Interviewer: The target is a Uma2 family endonuclease from Chloroflexota, possibly just one domain of it: MTDSPVTTKPITIDEFEAFLALPENQDRRFELIHGEIVEKKMPGYLHQLISKLLFLLLHNFAESHDLGEVMYEVRYRANPDDIENDRIPDISFTVKARIPAVTAGAVMQIPDLCVEIQSPNDYPKQMRDKANYYLENGARQVWLIYTRKPLIEVMYPDGQSDFYYPGDTLTGGDLLPGFEVMLETIFKVRD

The starting minibinder is: MVIYYNPKSKDPAQARRALKEMIRYLISPEDPEEEIQRWLDMLEDIFGGHFTREQAEELAKEV

A model of the two together, with the target as the first chain:
């Protein structure tokens, strides 16, 4: 054998859970992305201003219309066989019929909506890679909130993207019927 | 205003219009080259192909 086996086994969910349980990791957030442990960096103030606003708007709308459940910072896995992935979208929405039972550990489904908000070091193409993972595994929409320049991309499972600019109104489509928010409202916190 | 793009539509005119509008918004001549490249990488992911900053800027100037 000329080299150590070049194929290093990806970290499995059991190994990931053991990693999360280490004392030094209790106050940190990690994702498992195709077997690789990736730390979610502490979000900056702008990220949190936008996240808070969107969460409250989505939560209040979904509750008042009995549409489902809006969450933040929850670990999701697509199914029990996806042992190399454990993802944490910034915000998630799950339709009422699919709201899971309360469990320890990761929720064993991908939400119907995932929202990802750009941090300074996030490359737009990498954000789209995350969106494609969610869409391939059950999400009906992904919202990418770009902050290096104000832009919202809504991605769908069929490959369509809708791009919203300042002056436009973001809508929830069939998933959140009647939900609307002006982009200026989302991005005004940067003033 | 809202740009709708579906790569499965195979409509080259729609793709070209959407690309031009996004370049005009996302690519500013005074931005750091690294920032410009990150947006170009995204646009290449969306629309396919490969283009330089100069090619993008020329496309954005078309009437």
């Amino acid at each position: 054998m000329t080299d150590s086996p070049v194929t290093t086994k990806p970290i499995t969910i059991d190994e990931f859970e053991a990693f999360l349980a280490l004392p030094e990791n209790q106050d940190r957030r990690f994702e498992l992305i195709h077997g690789e442990i990736v730390e979610k960096k502490m979000p900056g103030y702008l990220h949190q201003l936008i996240s808070k606003l969107l969460f409250l708007l989505l939560h209040n709308f979904a509750e008042s219309h009995d549409l489902g459940e809006v969450m933040y910072e929850v670990r999701y896995r697509a199914n029990p066989d996806d042992i190399e992935n454990d993802r944490i979208p910034d915000i998630s929405f799950t339709v009422k019929a699919r709201i899971p039972a309360v469990t320890a550990g990761a929720v064993m489904q991908i939400p119907d909506l995932c929202v990802e908000i750009q941090s300074p070091n996030d490359y737009p193409k990498q954000m789209r890679d995350k969106a494609n993972y969610y869409l391939e595994n059950g999400a009906r929409q992904v919202w990418l909130i770009y902050t290096r320049k104000p832009l919202i991309e809504v991605m769908y499972p069929d490959g369509q993207s809708d791009f919203y600019y300042p002056g436009d109104t973001l809508t929830g489509g069939d998933l959140l019927p009647g939900f609307e928010v002006m982009l200026e409202t989302i991005f005004k916190v940067r003033d | 205003m809202v740009i709708y793009y579906n790569p499965k539509s195979k409509d080259p005119a729609q793709a070209r219009r959407a690309l031009k509008e996004m370049i005009r918004y996302l690519i500013s001549p005074e931005d750091p080259e690294e920032e410009i490249q990150r947006w170009l990488d995204m646009l290449e992911d969306i629309f396919g192909g490969h283009f330089t900053r100069e090619q993008a800027e020329e496309l954005a100037k078309e009437v």

Designer: Every structure and binding outcome here is predicted, and none is measured.

Interviewer: What happens when the binder takes Y4E, K8R, I27Q and D45W?

Designer: The variant comes out far behind in the prediction, with no reliable placement on the target. In the parent, Y4 lies against target D162, and D45 forms a salt bridge with target R128. Putting an acid beside D162 and removing the one beside R128 could both hurt, though neither change is isolated.

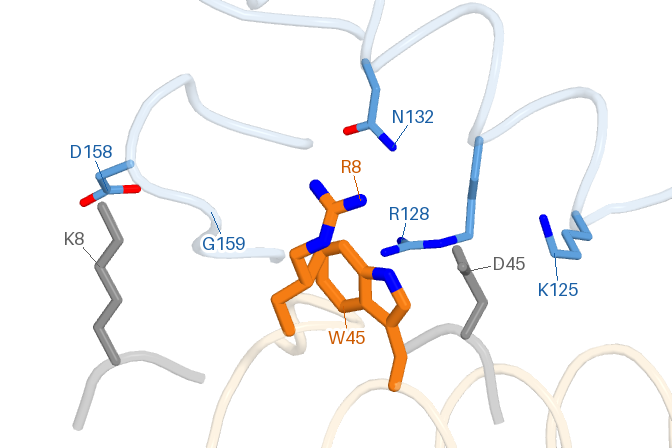
D45W and K8R are overlaid on the parent's pose near target K125, R128 and D158, with old side chains gray, new ones orange and target residues blue. The close-ups each come from a single predicted structure, whose polar contacts are dashed; only those that persist from model to model count as bonds in the text.

Interviewer: How about Y4R, Y5F, P7R and Q55E?

Designer: This set is predicted to be helpful and becomes the parent. Binder R4 adds a salt bridge to its packing against target D162. F5 keeps the backbone hydrogen bond to target S161, R7 adds one to target G159, and E55 makes no lasting contact. Binder K8 and S28 lose hydrogen bonds while N6 gains one. Better charge matching and longer strand pairing may explain the gain, but the mutations share the credit.

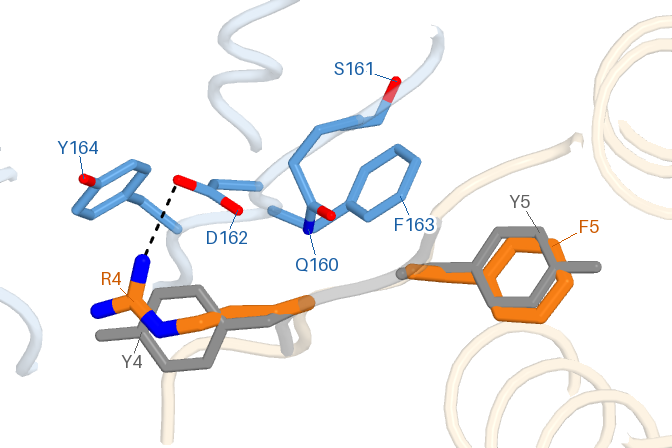
Y4R and Y5F are shown beside target S161, D162 and F163.

Interviewer: And V2L, R7F, Y25F and E35D?

Designer: Together they are predicted to be very harmful. Binder F25 still rests on target P150, Y165 and P166 but lacks the hydroxyl that bonded to the P150 backbone. F7 loses the backbone bond to target G159, whereas L2 and D35 keep their polar contacts. The missing hydrogen bonds are plausible causes.

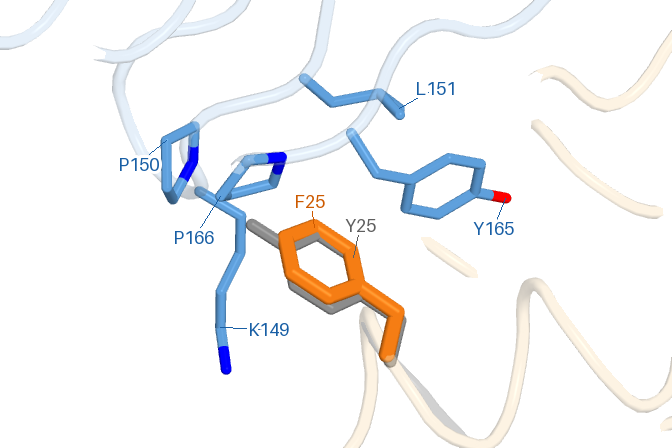
Y25F is shown with target P150, L151, Y165 and P166.

Interviewer: What do V2H, I3L, R4G and M22T do?

Designer: They put the variant far behind in the prediction. Binder G4 has no side chain to pair with target D162, and neither L3 nor T22 packs against target F163 as its predecessor did. H2 keeps its backbone bond and T22 gains a hydrogen bond to target Y165, but these apparently cannot make up for the losses.

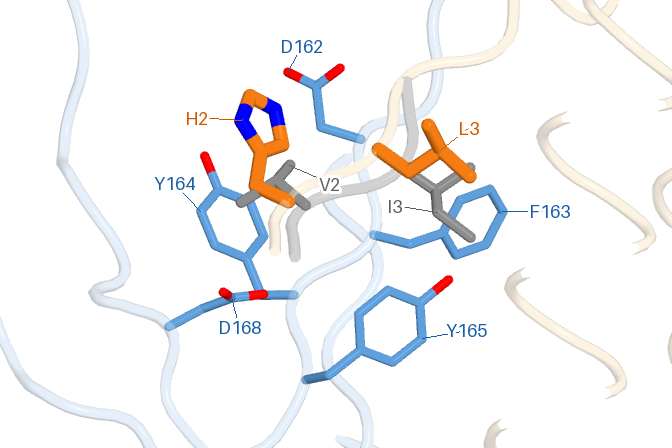
V2H and I3L appear alongside target F163, Y164, Y165 and D168.

Interviewer: In the binder's second helix, what about E35Y, R38Q, D45E and I46M?

Designer: That combination is predicted to be strongly harmful. Binder Y35 loses the salt bridge to target R148, and E45 the one to target R128. Q38 shifts its hydrogen bond from target Y123 to R148, while M46 touches the same residues as I46. Leaving those arginines without acidic partners may be the main cost.

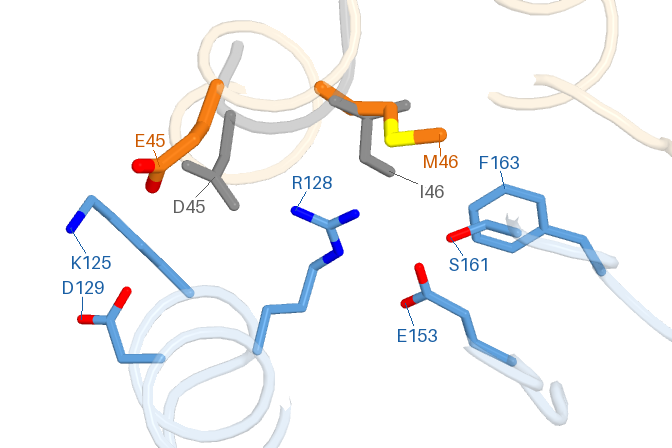
D45E and I46M are shown near target K125, R128, D129 and F163.

Interviewer: What does D45E do alone?

Designer: It comes out behind in the prediction. Here binder E45 keeps the salt bridge to target R128, but packs against that arginine instead of target K125. Binder L26 and W39 also lose some packing. The charge is unchanged, so I infer that the shorter aspartate fits this spot better.

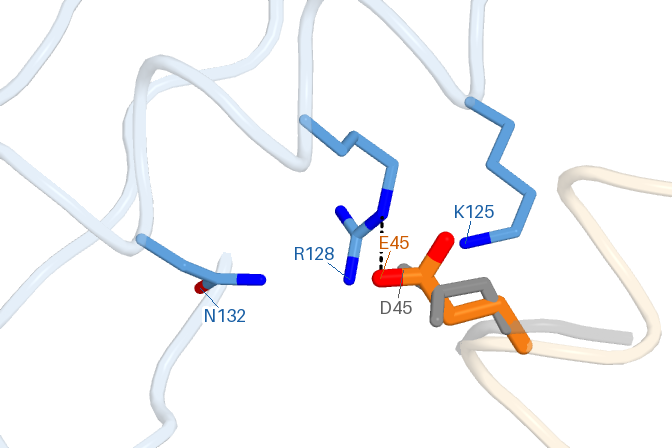
D45E is shown with target K125, R128 and N132.

Interviewer: And R38H by itself?

Designer: It is predicted to be harmless, with no real gain, so the parent stays. Binder H38 still leans on target Y123 but no longer hydrogen-bonds to it, which suggests that bond is dispensable.

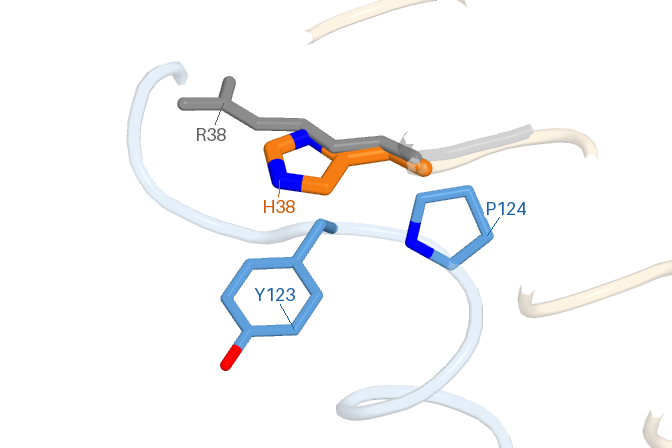
R38H sits beside target Y123 and P124.

Interviewer: How does R7Y fare?

Designer: The variant falls behind in the prediction. Binder Y7 keeps both the backbone bond and the packing at target G159, and removes a positive charge near target R128, which ought to help. Binder W39 loses its contact with target R148, but the contacts offer no clear explanation.

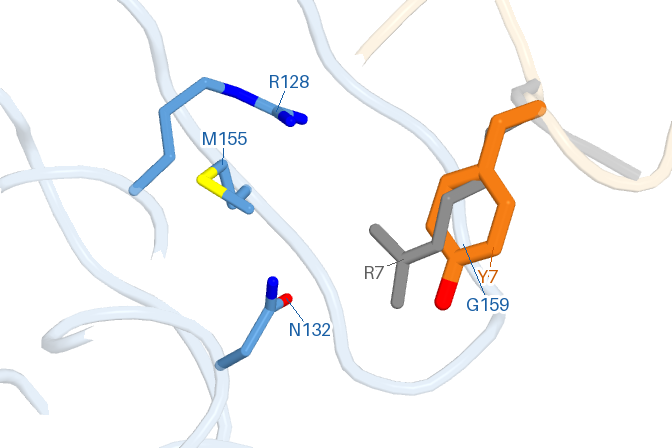
R7Y is shown with target R128, N132, M155 and G159.

Interviewer: What about I3E?

Designer: This mutation is predicted to be harmful. The backbone of binder residue 3 still bonds to target F163, but its side chain stops packing against F163 and Y165. Those aromatic rings probably suit a branched, hydrophobic partner better than a carboxylate, which is costly to shield from water.

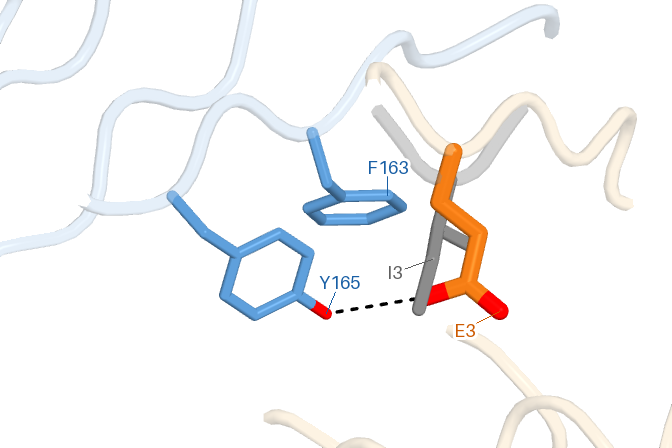
I3E is shown next to target F163 and Y165.

Interviewer: Suppose the binder takes F5T, I27A, D41N and D45H?

Designer: It comes out far behind in the prediction, and its position on the target is uncertain. In the parent, I27 and D41 only graze the target, while F5 belongs to the paired strand and D45 bridges to target R128. That makes the latter changes likelier suspects, though the others could disturb the binder's fold.

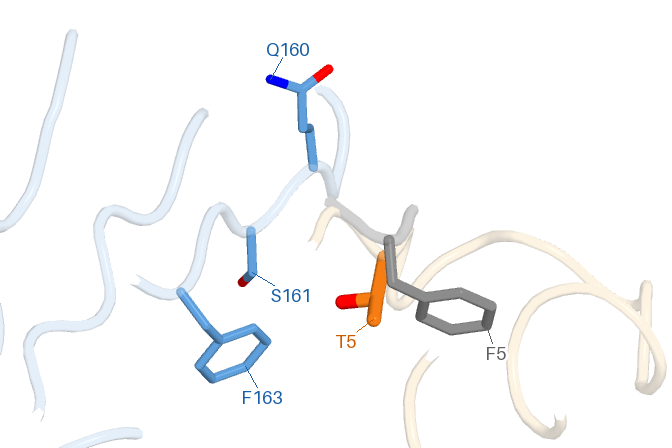
F5T is shown near target Q160, S161 and F163.

Interviewer: What if R7E reverses that residue's charge?

Designer: The swap is predicted to be harmless but no better, and is not kept. Binder E7 replaces repulsion from target R128 with a salt bridge and retains the backbone bond to target G159, though it loses packing there. Charge seems to matter little at this position. Binder W39 again leaves target R148, so that loss alone probably doesn't explain the R7Y result.

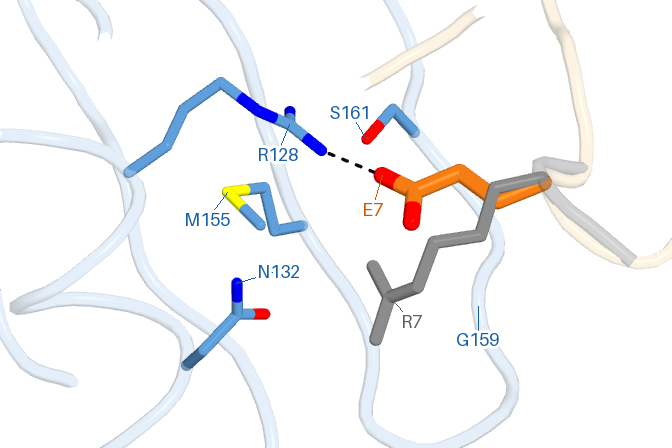
R7E is shown with target R128, G159 and S161.

Interviewer: And A56L, in the binder's third helix?

Designer: It comes out ahead in the prediction and becomes the parent. Neither alanine nor leucine makes lasting contact with the target, and binder L26 and W39 even lose packing against target K149 and R148, respectively. Leucine might steady the binder's own fold, but the interface doesn't account for the gain.

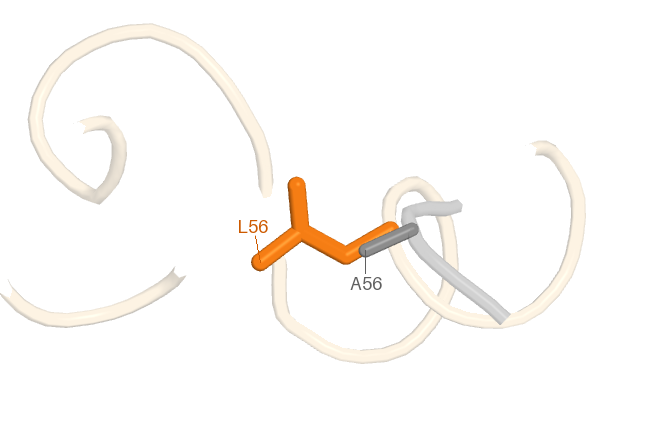
A56L is shown with no target residue close enough to draw.

Interviewer: What comes of R4Y, F5R, S28L and I46V?

Designer: The set is predicted to be very harmful. The salt bridge to target D162 passes from binder residue 4 to R5, the backbone bond to target S161 disappears, and binder V2 lets go of target Y164 and D168. This looks like the strand slipping out of register. Contacts at binder positions 28 and 46 change little.

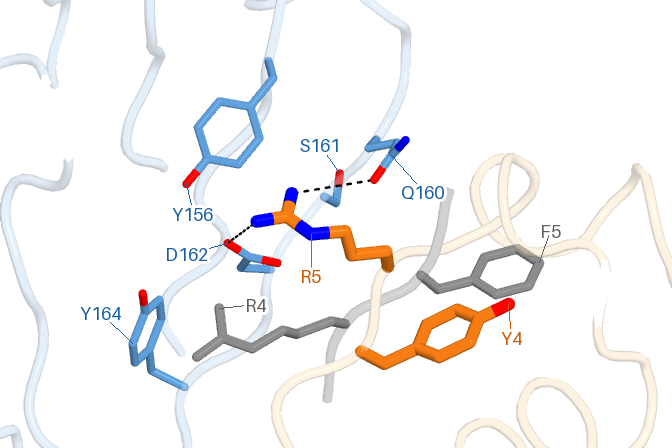
R4Y and F5R appear beside target Q160, S161, D162 and Y164.

Interviewer: How about I3V, F5I, K8R and E35K?

Designer: The prediction puts this variant far behind the parent. The smaller binder V3 no longer packs on target F163, though I5 now does, and R8 adds a hydrogen bond to target D158. K35 loses the salt bridge to target R148, and binder L26 and D31 lose their polar links to target K149. Bringing a positive charge to that basic loop is a plausible cause.

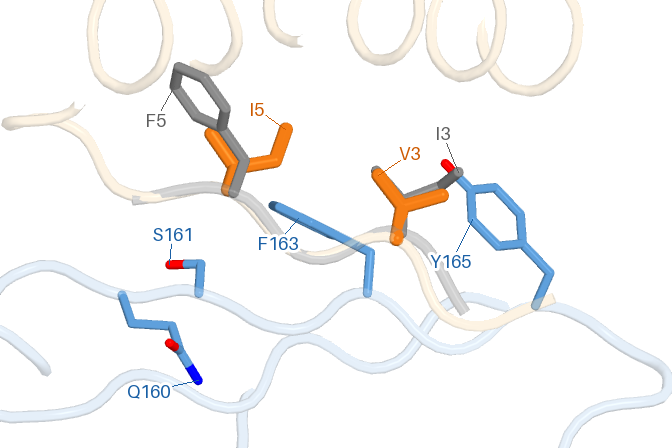
I3V and F5I are shown with target S161, F163 and Y165.

Interviewer: And N6T, R7N, K8R and R38W?

Designer: They are predicted to do substantial harm. Binder W38 spreads across a broad patch including target Y123, M127 and Y146, and R8 bonds to target D158. However, T6 and N7 lose their hydrogen bonds to target D158 and G159, and binder I3, W39 and M42 each shed some packing. The larger patch apparently cannot offset a loosened strand end.

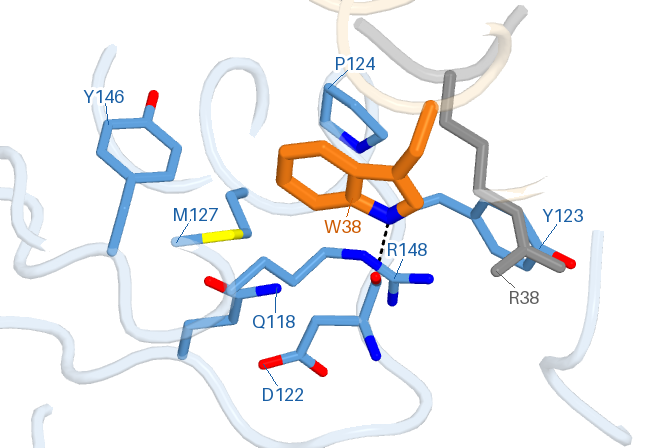
R38W is shown among target Y123, P124, M127, Y146 and R148.

Interviewer: Which design is best overall?

Designer: The one carrying Y4R, Y5F, P7R, Q55E and A56L. It comes out far ahead of the start in the prediction, with a confidently modelled interface. Its sequence is: MVIRFNRKSKDPAQARRALKEMIRYLISPEDPEEEIQRWLDMLEDIFGGHFTREELEELAKEV

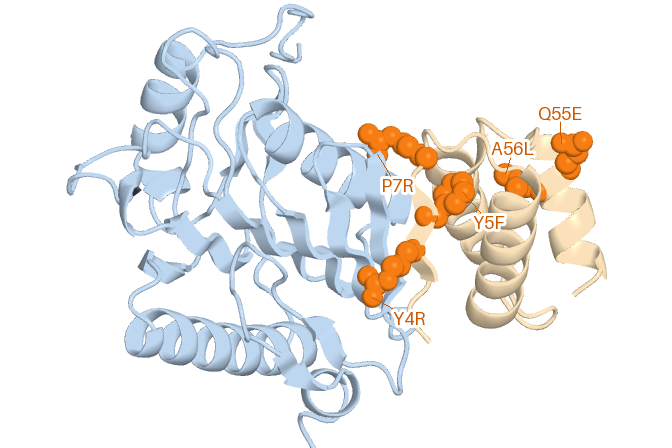
The final complex shows the target in pale blue, the binder in pale orange and the side chains changed from the start as orange spheres.

Interviewer: So what does this target want from a binder?

Designer: The predictions favor a strand held in register, with binder residues 3, 5 and 7 bonding through their backbones to target F163, S161 and G159. They favor isoleucine at 3 against the target's aromatic rings and, on evidence from combined mutations, arginine at 4 opposite target D162.

In the binder's helices, Y25 offers a ring and hydroxyl to target P150, while hydrophobic M22, W39, M42 and I46 cover the surface around target P124, Y146 and F163. Acidic D31, E35 and D45 meet target K149, R148 and R128, respectively, with aspartate preferred over glutamate at 45. Binder position 38 tolerates histidine, position 7 accepts either charge, and leucine is favored at 56, away from the interface.

The predictions argue against an acid at binder position 3 or tyrosine at 7. Less directly, they discourage removing the acids that face the target's basic residues, or gaining side-chain contacts at the expense of strand pairing.